User: The target is a phosphate ABC transporter substrate-binding protein from Alteromonadaceae, possibly just one domain of it.

Target sequence: MKSHTTFMFLCFYFVMSGVFANEENNAIVVVANTQDRSIQLTRQQVRNLFMGGTVPFDLQAIALPPDNQTRVLFNTKVVGLTESRIQSYWAQMRFTGRKQAPKEADSESMVLKYLEKHEGSVGYLPASISIPDGLTVIYSIR

Starting minibinder: SSSSESEEEGGETAEERKRDAEFLAFMKEFFALLKELYEMEERGASPEAIEALKRKMRELLDEMERKFGDDEEMRFMIELMRDFIQ

Where do they meet?

Advisor: Binder helices 1 and 3 cover a mostly helical site, including target R47, M51, L81, R85, Y89, Q92, M93 and T96. All structures and binding outcomes here are computed, not measured.

User: Binder K28 touches target Q92; F31 touches Y89, Q92, M93 and T96; F76 touches R47, M51 and L81; D83 hydrogen-bonds to T54. Do K28N, F31N, F76D and D83H together weaken the interaction?

Advisor: Yes, the predicted interaction is far weaker, with no reliable pose. Making two hydrophobic contact residues polar probably contributes.

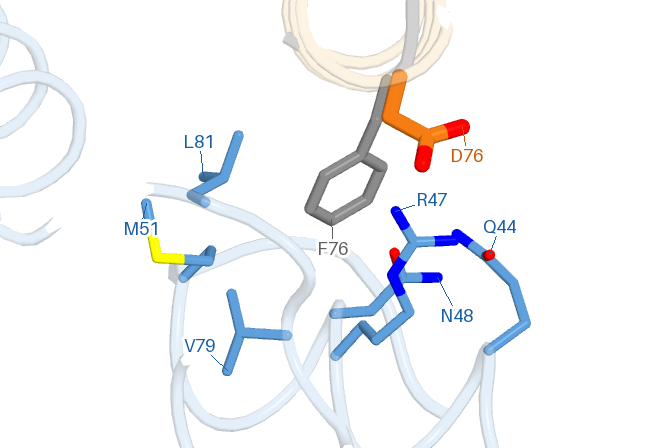
F76D, overlaid on the earlier pose, near target R47, M51 and L81, with old side chains gray, new ones orange and target residues blue. Dashes in these pictures mark polar contacts in a single prediction; the text goes by what most predictions agree on, which may be fewer bonds.

User: K28Y and F31M change the residues on target Q92 and the Y89–T96 patch. Is this mutant stronger or weaker than the start?

Advisor: Much weaker, by prediction. Y28 makes a backbone hydrogen bond with target Q92, but M31 misses Y89, and binder M27 and M74 lose contacts. Methionine may fill the patch less well than a ring.

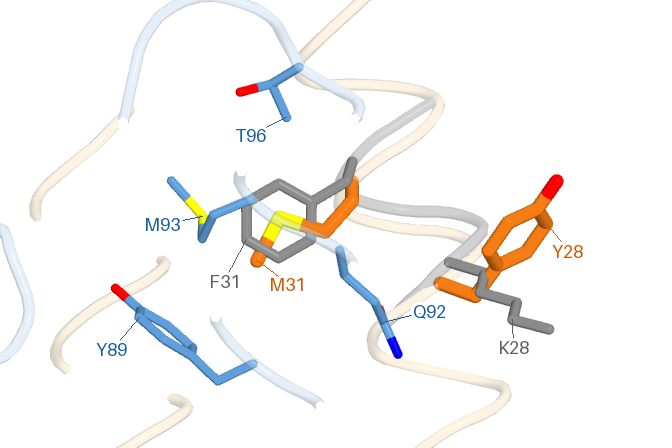
F31M and K28Y beside target Y89, Q92, M93 and T96.

User: Binder D20 pairs with target R85, M77 touches L81, R85 and Y89, E79 grazes Q44, and L80 touches M51 and Y89. Do D20K, M77L, E79N and L80F make a stronger partner?

Advisor: No, a far weaker one is predicted. K20 and N79 hold nothing steadily, and L77 keeps target L81 and Y89. F80 adds N48 and G53, while binder D83 loses T54. Charge reversal beside R85 or crowding by F80 could be responsible.

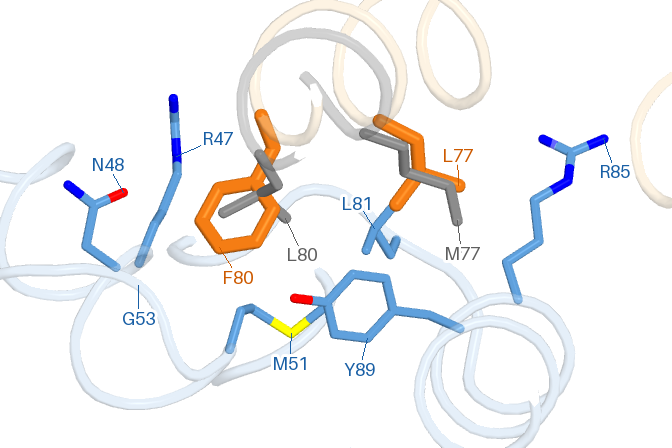
L80F and M77L among target N48, M51, G53, L81 and Y89.

User: Binder F31 covers the Y89–T96 patch, and L34 rests on target T96. Report the expected outcome of F31Y with L34T.

Advisor: Binding is likely much impaired. T34 keeps target T96, but Y31 loses both it and Y89. The added hydroxyl may suit this largely nonpolar spot poorly.

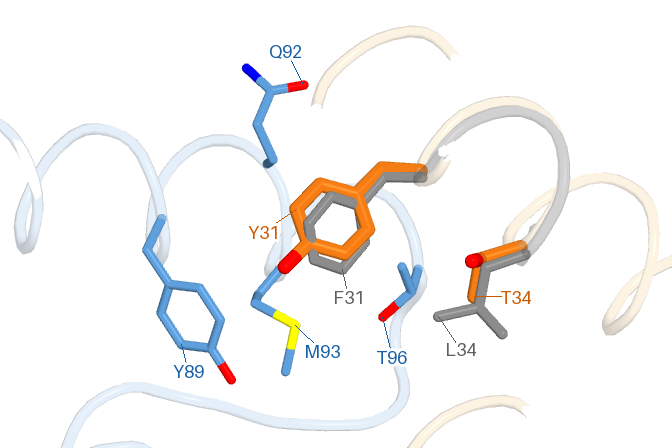
F31Y and L34T beside target Y89, Q92, M93 and T96.

User: Binder D20 has its salt bridge to target R85, while E42 has no stable partner. Does D20Y with E42D weaken the interaction?

Advisor: No, predicted binding is essentially unaffected, so the start stays. Y20 lies against target R85, and binder D42, E12 and E72 gain salt bridges to R98, R85 and R47, respectively. These may offset the lost bridge and some lost packing.

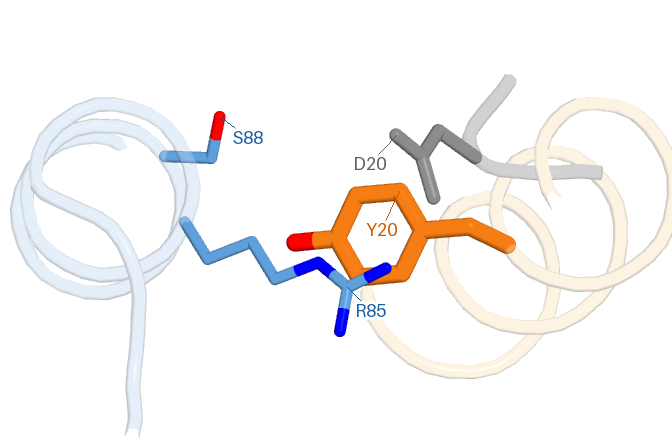
D20Y near target R85 and S88.

User: Binder E73 touches target G80 and L81 and pairs with R85. Combine E73I with K28L, F31I and F76T, at the Q92, Y89–T96 and M51 contacts. Stronger or weaker?

Advisor: Far weaker in the model, and differently docked. L28 and I31 only graze target R85, I73 moves to N48 and M51, and T76 to Y89. Losing both rings may unseat the binder.

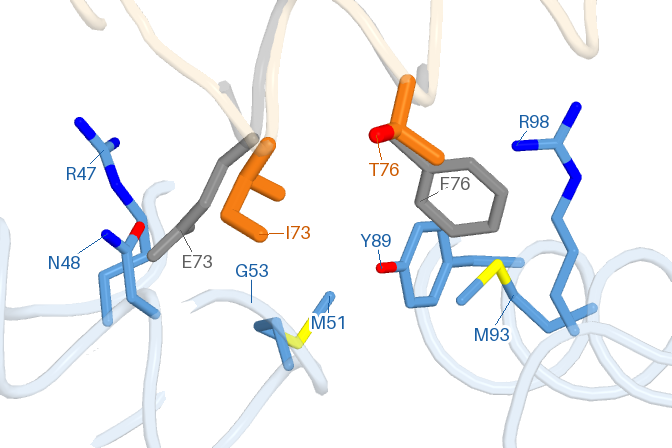
E73I and F76T near target N48, M51 and Y89, with the old binder overlaid on the new pose.

User: Binder E73 and D83 hold target R85 and T54. Does E73D with D83I give a stronger partner?

Advisor: No, it is predicted to be much weaker, with no dependable pose. Aspartate may be too short at 73, and isoleucine's side chain cannot hydrogen-bond, but their effects are inseparable here.

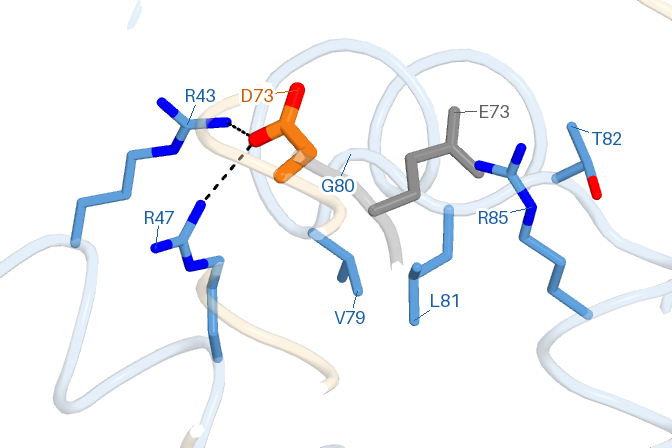
E73D near target G80, L81, T82 and R85.

User: Report the expectation for F31S, E73N, F76D and D83L, whose original residues contact target Y89, R85, M51 and T54, respectively.

Advisor: Likely severely impaired, and the docking is uncertain. Stripping aromatic packing from both helices is a plausible cause.

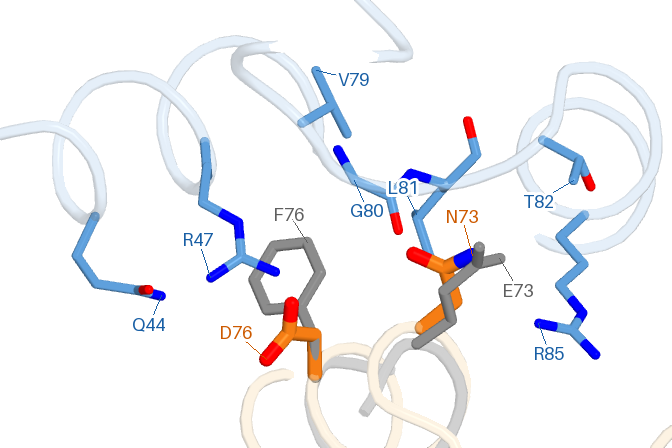
E73N and F76D, overlaid on the earlier pose, near target R47, L81 and R85.

User: Binder D20 and E73 pair with target R85, F76 covers M51, and D83 holds T54. Do D20E, E73A, F76D and D83E weaken the interaction?

Advisor: Yes, greatly, by prediction, and no trustworthy pose emerges. Alanine cannot pair with R85, and aspartate probably suits the nonpolar M51 and L81 poorly.

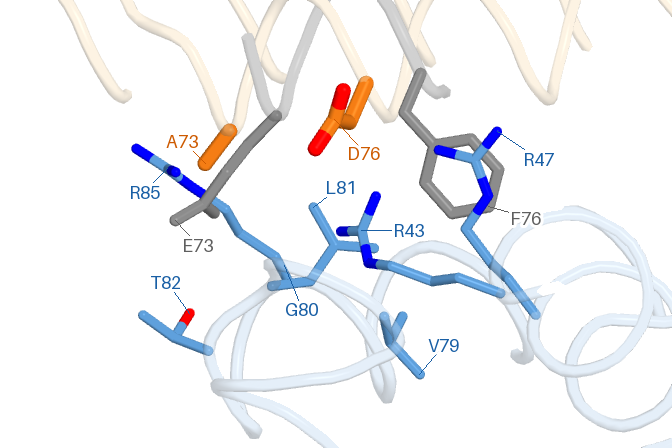
F76D and E73A near target R47, L81 and R85.

User: D20N replaces a salt bridge partner of target R85, and K35G a side chain lying on F95. Stronger or weaker?

Advisor: Weaker, the prediction says. N20 keeps a hydrogen bond to target R85, while G35 merely brushes T96. Glycine gives up the F95 contact and may loosen the helix.

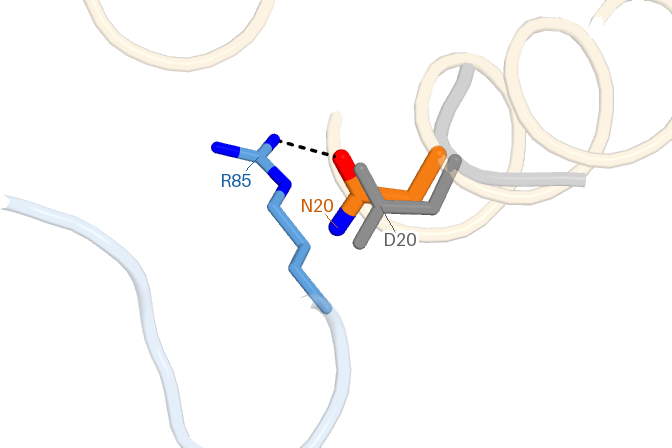
D20N beside target R85.

User: Binder D20, E73 and M74 meet target R85, and F84 touches M93 and K99. Do D20R, E73Q, M74V and F84Y make a stronger partner?

Advisor: No, the model gives a far weaker one, without a credible pose. Removing two negative charges near R85 and adding a positive one may explain it.

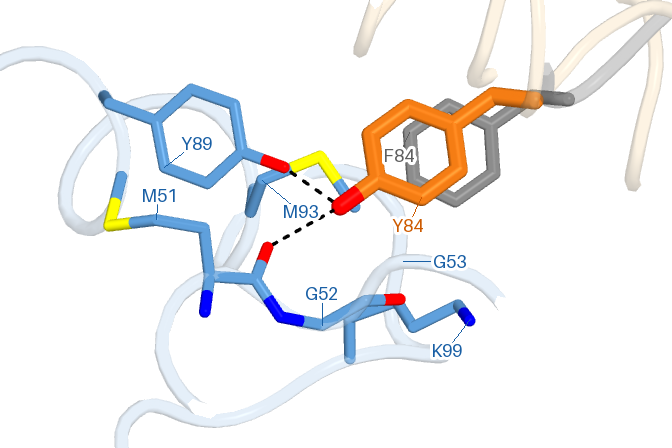
F84Y near target M51, M93 and K99.

User: Report the expectation for F31Y with K35H, where the original residues cover the target's Y89–T96 patch and F95.

Advisor: Likely heavily impaired. Y31 again misses target Y89 and T96, and H35 scarcely reaches F95. The repetition casts suspicion on the hydroxyl, though F31Y never appears alone.

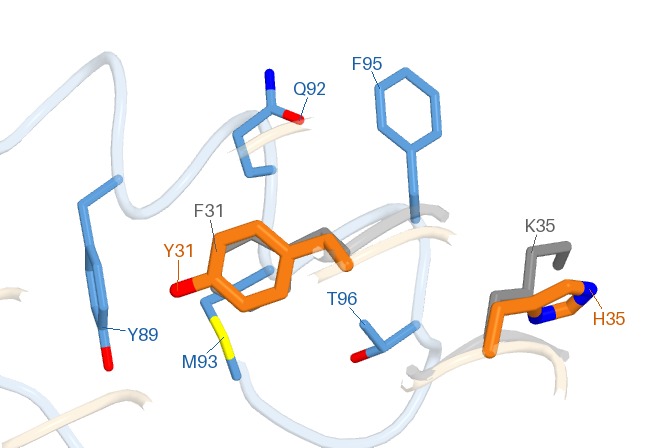
F31Y and K35H beside target Y89, Q92, M93, F95 and T96.

User: Binder M74 touches target R85, and M77 touches L81, R85 and Y89. Does M74L with M77L weaken the interaction?

Advisor: No, the predicted interaction tightens, and this becomes the best design so far. L74 keeps target R85, and L77 keeps L81 and Y89. No added contact explains the gain; leucine, less flexible than methionine, may pack at lower cost.

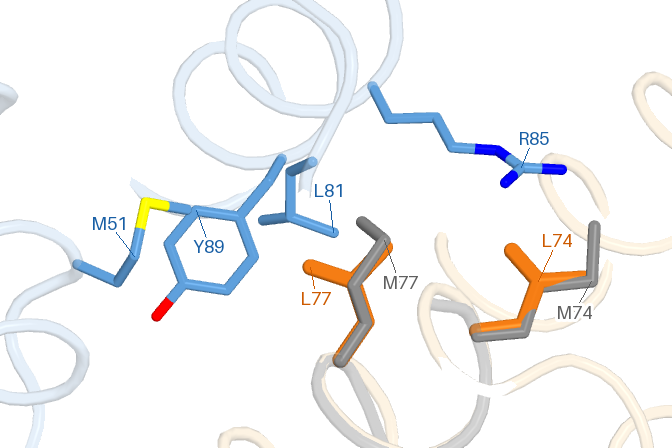
M77L and M74L near target L81, R85 and Y89.

User: In that design, D71 pairs with target R85, and L77 touches L81 and Y89. Is D71N with L77A stronger or weaker?

Advisor: Much weaker, as modelled. N71 loses its partner, A77 hardly reaches target L81, and binder F76 slips off M51. A missing salt bridge and a hollow in the packing probably both matter.

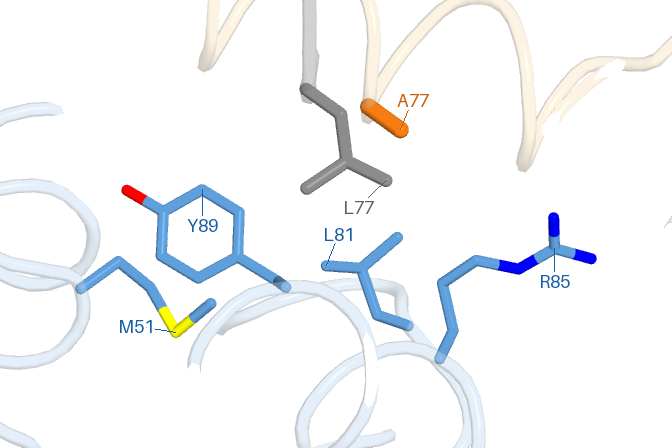
L77A near target M51, L81, R85 and Y89.

User: Binder K28, F31, E73 and L80 contact target Q92, the Y89–T96 patch, R85 and M51, respectively. Do K28R, F31L, E73Q and L80F improve on the double-leucine design?

Advisor: No, predicted binding is far weaker. Q73 hydrogen-bonds to target R85 and the T82 backbone, and F80 adds N48 and G53. However, R28 only skims Q92, L31 misses Y89, and binder L34 and K35 leave T96. Helix 1's looser hold may outweigh the gains.

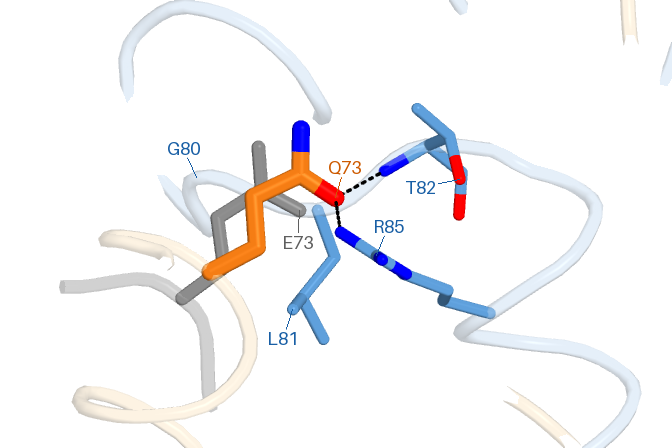
E73Q beside target G80, L81, T82 and R85.

User: Binder E42 grazes target R98, E73 pairs with R85, D83 holds T54, and F84 touches G52, M93 and K99. Report the expectation for E42D, E73Q, D83G and F84L against the double-leucine design.

Advisor: Likely improved, so all four carry forward. D42 forms a salt bridge with target R98, Q73 hydrogen-bonds to R85 and the T82 backbone, and binder K35 gains a hydrogen bond to the F95 backbone. G83 loses T54, and L84 keeps only M93. The new polar bonds may outweigh these losses, though no single replacement can be credited.

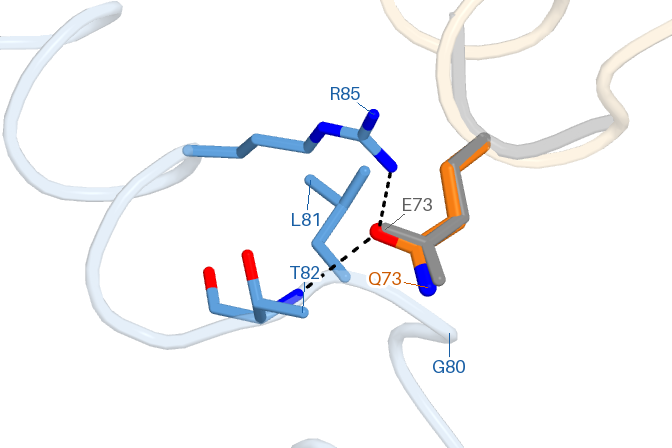
E73Q with target G80, L81, T82 and R85.

User: Which design is best overall?

Advisor: That last mutant, carrying E42D, E73Q, M74L, M77L, D83G and F84L. Its modelled interface is confident, and its predicted binding far exceeds the start's.

Final sequence: SSSSESEEEGGETAEERKRDAEFLAFMKEFFALLKELYEMEDRGASPEAIEALKRKMRELLDEMERKFGDDEQLRFLIELMRGLIQ

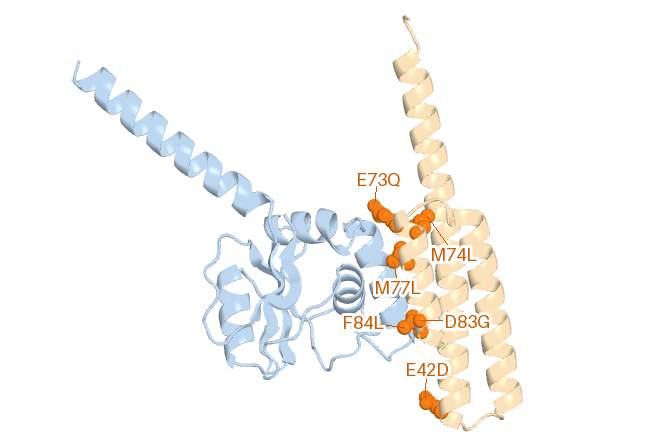
The final complex, target pale blue and binder pale orange, with side chains that differ from the start as orange spheres.

User: What does this target want from a binder?

Advisor: The predictions favor a hydrophobic center: binder F31 on target Y89, Q92, M93 and T96, flanked by M27 and L34; F76 on R47, M51 and L81; and leucines at 74, 77 and 80. Around it, they favor binder D20, D71 and Q73 facing target R85, Y38 and D42 at R98, and K35 on F95. Binder D83's hydrogen bonds and F84's ring appear dispensable.

They disfavor replacing F31 or F76, enlarging L80, shrinking 77 to alanine, or putting a positive charge at 20. Each of those comes with other replacements, so the individual blame remains an inference.